# Designing a minibinder for the ferric uptake regulation protein

The target is the ferric uptake regulation protein.

Target sequence: MDKKQSYEQTLQTSGLRITRQRRIILDILAYTDDHPNAFEIFQRANKIDSSISLSTVYRTMKILELNGTIHRHAFNGGPSRFEQADGEHHDHLIDIDTGQIIEFQSDIIENIQKEIAHSLGYDVIHHRLELYGKKRNS

Starting binder sequence: WSEIDEAMMEALIRELQRLARKLERGELDDEEREDAEALIEDLEALMDKAEREGGSDELAEQAREVIEVLRNN

Backbone model:
Amino acid sequence: MDKKQSYEQTLQTSGLRITRQRRIILDILAYTDDHPNAFEIFQRANKIDSSISLSTVYRTMKILELNGTIHRHAFNGGPSRFEQADGEHHDHLIDIDTGQIIEFQSDIIENIQKEIAHSLGYDVIHHRLELYGKKRNS
Amino acid sequence: WSEIDEAMMEALIRELQRLARKLERGELDDEEREDAEALIEDLEALMDKAEREGGSDELAEQAREVIEVLRNN
């Protein structure tokens, strides 16, 4: 099942009608690979349908977040950014001067996390790792 | 402080002002109140960023004013 169908099911089970405006928002979310904030989503949606309000975008994103379909991140005091919950996991390095987000993955870190959780009697279901740093040589 | 940051702050203020006018008319339902709270959270994050990075004092004042209206219910 693709991301768009999953998003639509989440909204419907939450009692929201799948309007044309919300379908547009869902299309944008399903095809983005960056970490947009709600305003960036709104700008893209508003270009398609100028009647889409910022509140409609926020409401749609809130429902998807509460049901675990997307993840919300509040990086370094800036506005929240969103990413799809996908099958391949990425961790984030945040440049504290610019707010740029650099994605990375390390099997070493993931194995260490699993070993720690197992020693405590747990299986890892999900993790987040955020590094905050400054660019060297800048 | 970028032009994108400023545009976002202006958009949040404009939408919250719209919701505040609905509140004054008694037309703001519970879902819209929750929407306003999420918008305020991001607006407050931008206000903090503006303070750190030299954003507009006028926009910061407008933000504080609209938040006050919405918090008075």

All structures and effects on binding here are a model's predictions, not measurements.

## Mutant 1

Problem: What does A11W, in the binder's first helix, do to the starting design?

Solution: It is predicted to be deleterious. A11 lies against target F39, and with tryptophan there the complex cannot be modelled reliably. The likely reason is that a large ring does not fit where a methyl group does. The starting design remains the reference, the best design so far.

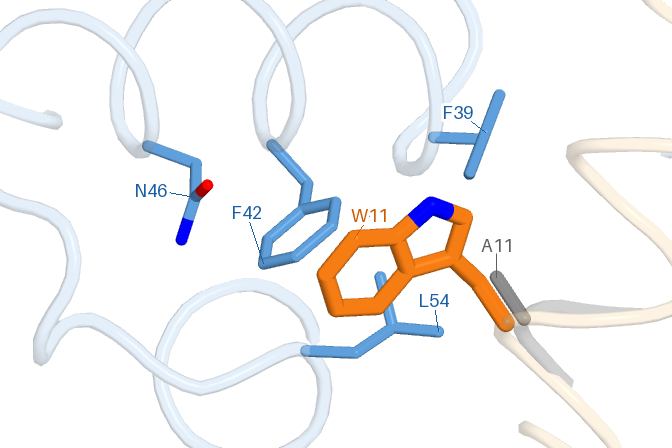
A11W near target F39, F42, N46 and L54, with the old side chain gray, the new one orange and target residues blue. Dashes in these pictures mark polar contacts in a single prediction; the text goes by what most predictions agree on, which may be fewer bonds.

## Mutant 2

Problem: How does L39H, in the second helix, affect binding?

Solution: Predicted affinity decreases. Binder L39 rests on target L54 and Y58, a hydrophobic patch that may not suit a polar ring. The mutant has no dependable binding arrangement and is dropped.

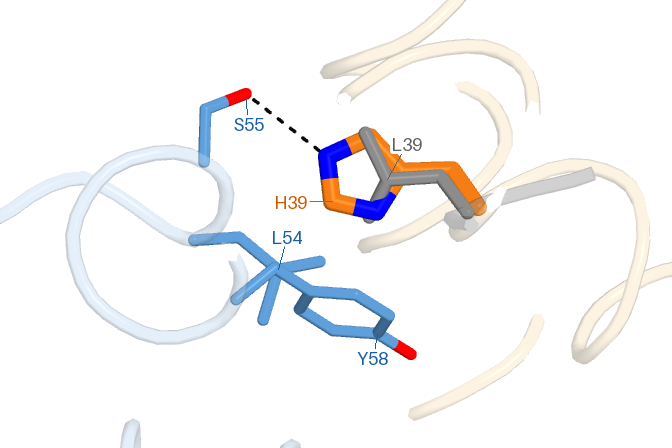
L39H with target L54, S55 and Y58.

## Mutant 3

Problem: What follows from I4H, near the start of the first helix?

Solution: The mutant is predicted to bind better. I4 only grazes target F39, whereas histidine lies against both F39 and E40. A flat, polar ring plausibly suits this border between aromatic and acidic residues. Binder D35 stops packing on target R59, but H4 is carried into the new reference.

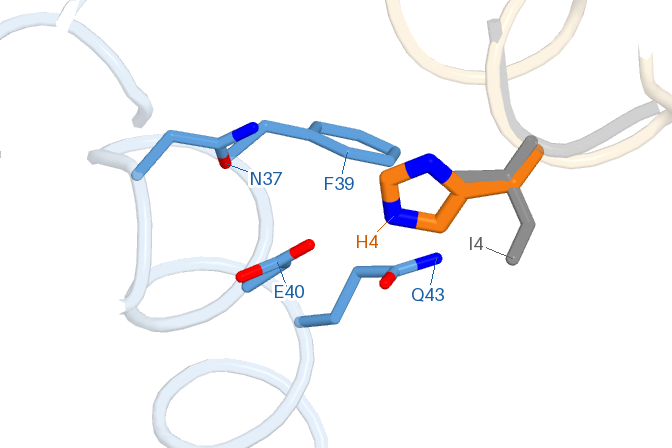
I4H with target N37, F39, E40 and Q43.

## Mutant 4

Problem: What is the joint effect of A38D and D42V in the second helix?

Solution: The pair is predicted to be neutral. Binder D38 gains a salt bridge to target K62. V42 only brushes target Y58, giving up aspartate's hydrogen bond to it, packing on P79 and salt bridge to R72. Binder H4, L12 and E41 also lose contacts. The new bridge may offset these losses, but neither swap is kept.

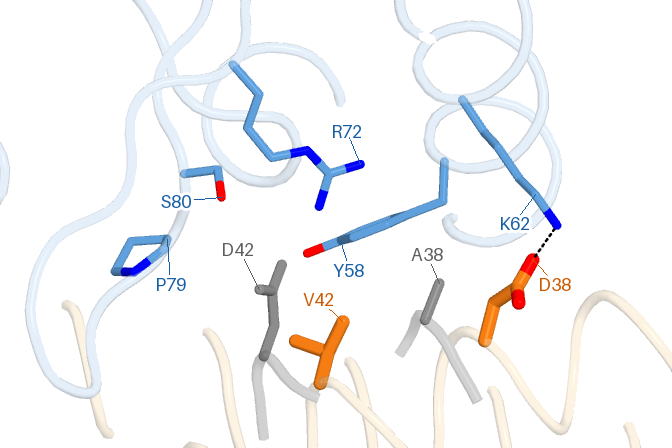
A38D and D42V with target Y58, K62, R72, P79 and S80.

## Mutant 5

Problem: How does the binder fare with M8F in the first helix and A45K in the second?

Solution: Predicted affinity increases. Binder F8 keeps methionine's partners, target N37, F39 and P79, perhaps fitting them better as a rigid ring. K45 extends alanine's contact with target G78 to P79, although its positive charge comes close to target R72, and binder E41 loses its salt bridge to that arginine. The swaps' contributions cannot be separated, and both enter the reference.

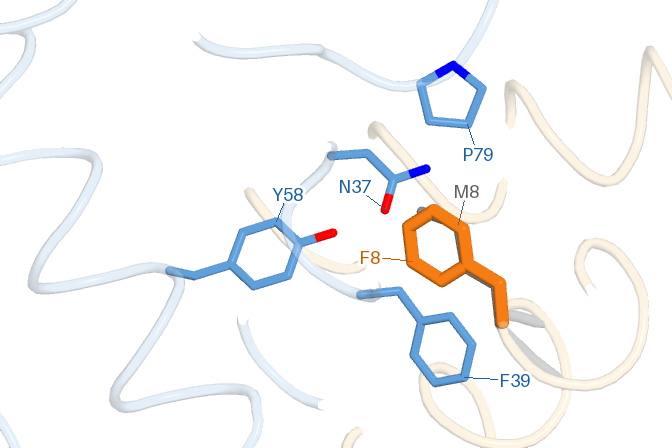
M8F with target N37, F39, Y58 and P79.

## Mutant 6

Problem: What happens when the second helix takes E34Y, A38T and L46Y?

Solution: This set is predicted to be damaging. Binder Y34 trades a salt bridge to target K62 for a faint touch, while T38 makes fuller contact with target Y58. Y46 still meets target P79, but binder K45 no longer does. Either loss might contribute, and the reference stands.

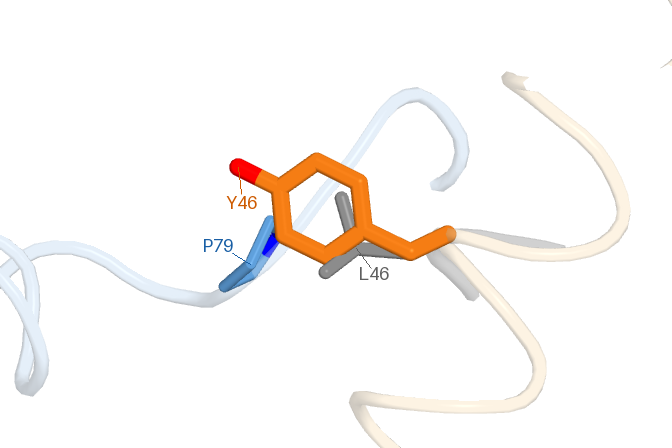
L46Y with target P79.

## Mutant 7

Problem: What does E31D, early in the second helix, do on its own?

Solution: It is predicted to be tolerated, with little change. Binder E31 packs against target R59 and forms a salt bridge with it, while the shorter aspartate hardly reaches it. That bridge seems dispensable, perhaps because binder D35 also pairs with R59. The reference keeps E31.

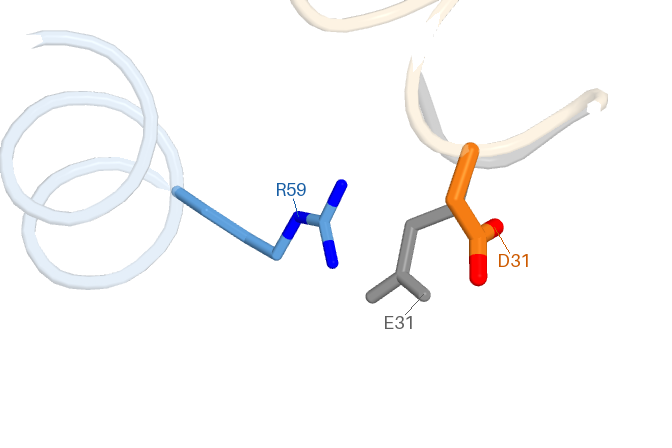
E31D with target R59.

## Mutant 8

Problem: How do F8W in the first helix and L39V in the second affect binding?

Solution: The mutant is predicted to bind worse. Binder W8 retains target N37, F39 and P79, while V39 keeps target Y58 but loses L54. Binder D35 regains its packing on target R59, and E34 loses its bridge to target K62. These contacts reveal no clear cause, and both swaps are discarded.

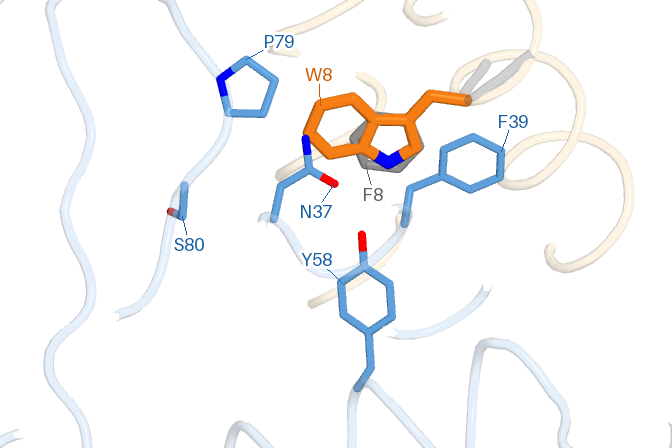
F8W with target N37, F39, Y58, P79 and S80.

## Mutant 9

Problem: What is the effect of L46S in the second helix?

Solution: Predicted affinity falls. Binder L46 covers target P79, whereas the small, polar serine makes no lasting contact. Binder H4, F8 and L12 also lose hold of target E40, N37 and Y58, respectively, suggesting that leucine helps seat the wider interface. L46 stays.

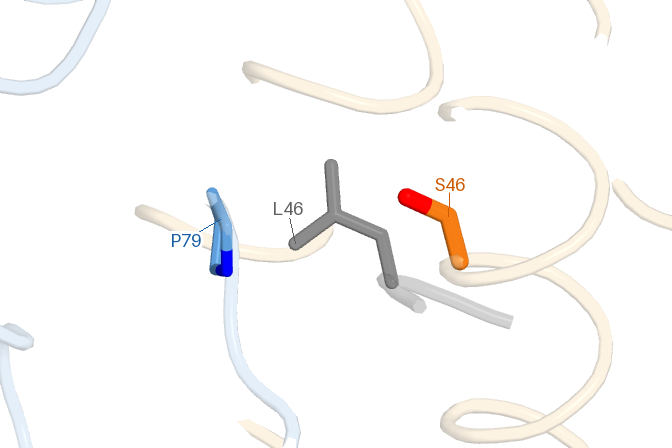
L46S with target P79.

## Mutant 10

Problem: What results from E6R, E31D and L70F, one swap in each helix?

Solution: The combination is predicted to be beneficial. Binder D31 again gives up the salt bridge to target R59, and positions 6 and 70 have no steady target contact before or after. Since E31D alone is neutral, the gain probably involves E6R or L70F, though the contacts do not explain it. All three join the reference.

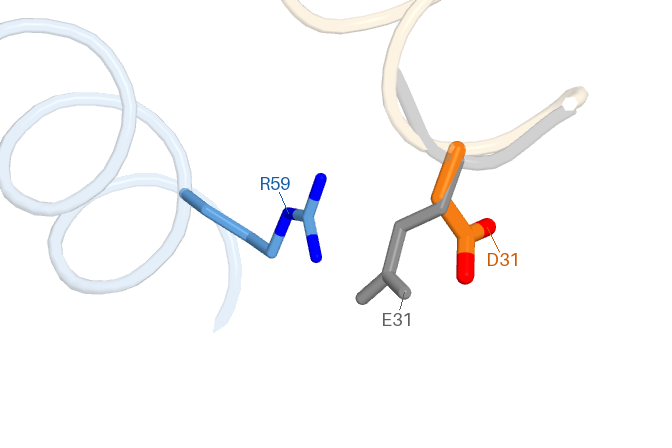
E31D with target R59.

## Mutant 11

Problem: How does the first helix respond to F8P, E15Y and L19F?

Solution: Predicted affinity decreases sharply, and no reliable complex emerges. Proline removes the ring that meets target F39 and may distort the helix. Tyrosine replaces binder E15, which lies on target L54 and hydrogen-bonds to the side chain and backbone of S55. Phenylalanine adds bulk where binder L19 skims S55. Any of these could be responsible, and none is kept.

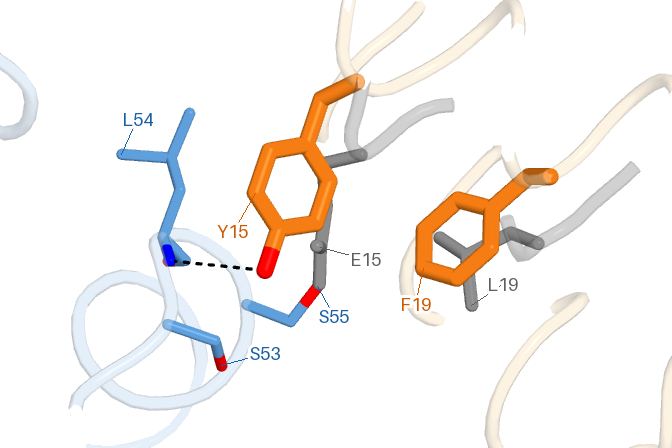
E15Y and L19F with target S53, L54 and S55.

## Mutant 12

Problem: What do A7L and F8I in the first helix do together with L46F in the second?

Solution: They are predicted to be strongly deleterious. Binder L7 makes less contact with target F39 than alanine does, and I8 keeps F39 but loses N37 and P79. F46 stays on target P79, while binder K45 comes away from G78 and P79. The swaps seem to spoil a close fit, and the reference is unchanged.

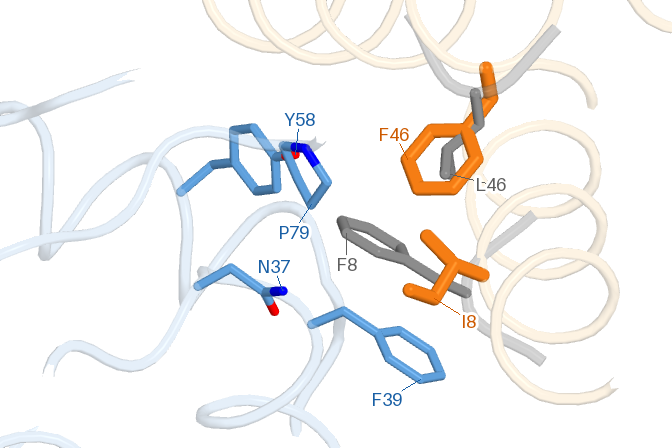
F8I and L46F with target N37, F39, Y58 and P79.

## Mutant 13

Problem: What does D42P do in the middle of the second helix?

Solution: The mutant is predicted to bind much worse. Proline still touches target Y58 and P79 but cannot hydrogen-bond to Y58. Binder L12 also loses Y58, and E15 loses target L54 and its bond to the S55 backbone. Since mutant 4 tolerates losing the Y58 hydrogen bond, helix distortion is the likelier cause. D42 stays.

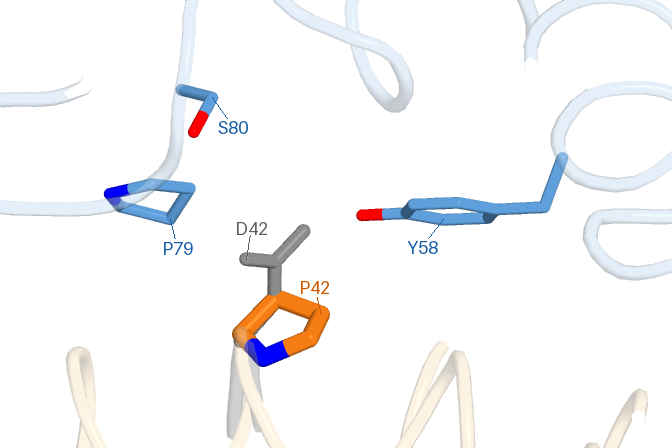
D42P with target Y58, P79 and S80.

## Mutant 14

Problem: How do L39E and K49I, both in the second helix, affect the design?

Solution: The pair is predicted to be damaging. Binder E39 keeps target Y58 and exchanges L54 for packing and a hydrogen bond with S55. Position 49 shifts its light touch from target G77 to G78 and P79, and binder D42 gains a bond to the target S80 backbone. Placing a charge beside a hydrophobic patch may cost more than these bonds repay. Neither swap is retained.

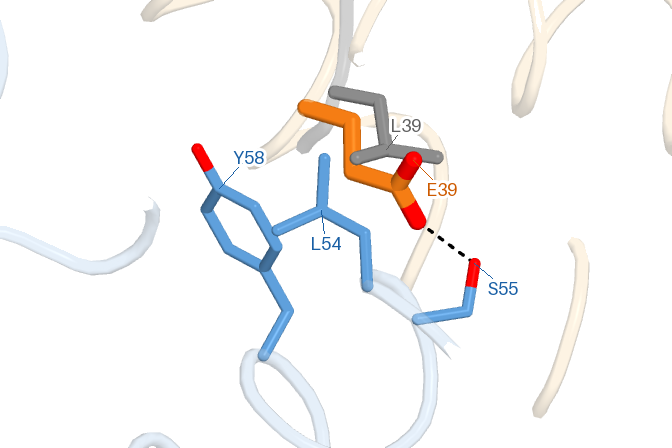
L39E with target L54, S55 and Y58.

## Mutant 15

Problem: What happens with L39A in the second helix and L59A in the third?

Solution: The swaps are predicted to be advantageous. Binder A39 keeps target Y58 and loses L54, while binder position 59 has no stable target contact in either form. Binder D42 gains a hydrogen bond to the target S80 backbone, K45 no longer crowds target R72, and E34 loses its bridge to target K62. A smaller side chain may let the helix settle better, though L59A could also contribute. This becomes the reference.

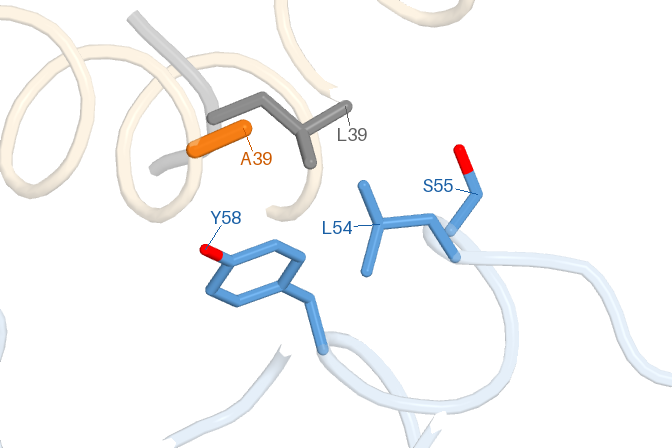
L39A with target L54, S55 and Y58.

## Mutant 16

Problem: What is the outcome of D35M and D42W in the second helix?

Solution: Predicted affinity drops steeply. The binder shifts position: M35 lies on target L54, S55 and Y58 instead of bridging to R59, and W42 moves to target F39, abandoning the hydrogen bonds to Y58 and S80. Binder H4 and A7 lose F39, and new contacts elsewhere evidently do not compensate. The two aspartates may help align the helix, and both stay.

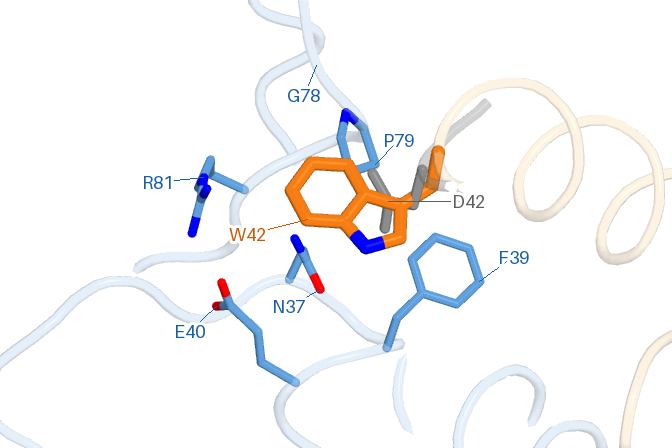
D42W, with the old binder laid onto the new pose, near target N37, F39, E40, G78, P79 and R81.

## Mutant 17

Problem: How does L12A, in the first helix, affect binding?

Solution: It is predicted to be highly damaging. Binder L12 lies against target L54 and Y58, while alanine only just reaches L54, probably leaving a hydrophobic gap. Binder E34 regains its bridge to target K62, and K45 again approaches the like charge of target R72. The reference keeps L12.

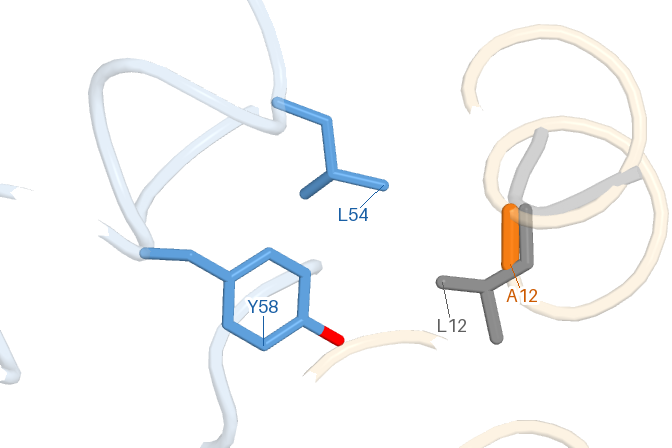
L12A with target L54 and Y58.

## The final design

Mutant 15 is the best overall and is predicted to bind far better than the starting design, with a confidently modelled interface. It carries I4H, E6R, M8F, E31D, L39A, A45K, L59A and L70F.

Final sequence: WSEHDRAFMEALIRELQRLARKLERGELDDDEREDAEAAIEDLEKLMDKAEREGGSDEAAEQAREVIEVFRNN

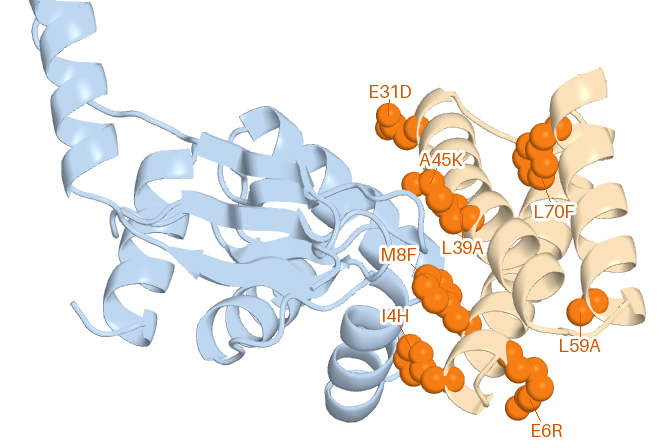
The final complex, with the target pale blue, the binder pale orange and side chains that differ from the start as orange spheres.

## What this target wants

Around target F39, the predictions favor histidine at binder position 4, alanines at 7 and 11, and phenylalanine at 8. On target L54 and Y58, they favor leucine at binder position 12, with the small, nonpolar A39 also meeting Y58. Target P79 is best covered by binder L46, next to K45, which in the final model also hydrogen-bonds to the target F75 backbone.

The favored polar contacts link binder E15 to target S55, D35 to R59, and D42 to Y58 and S80, although D42V is tolerated alongside A38D. The salt bridges from binder positions 31 and 34 appear optional.

The predictions argue against bulk at binder position 11, shrinking L12 or L46, histidine at 39, and proline within the interface helices. Glutamate at 39, aromatic rings at 46 and tryptophan at 42 also look unfavorable, though each is seen only alongside other swaps.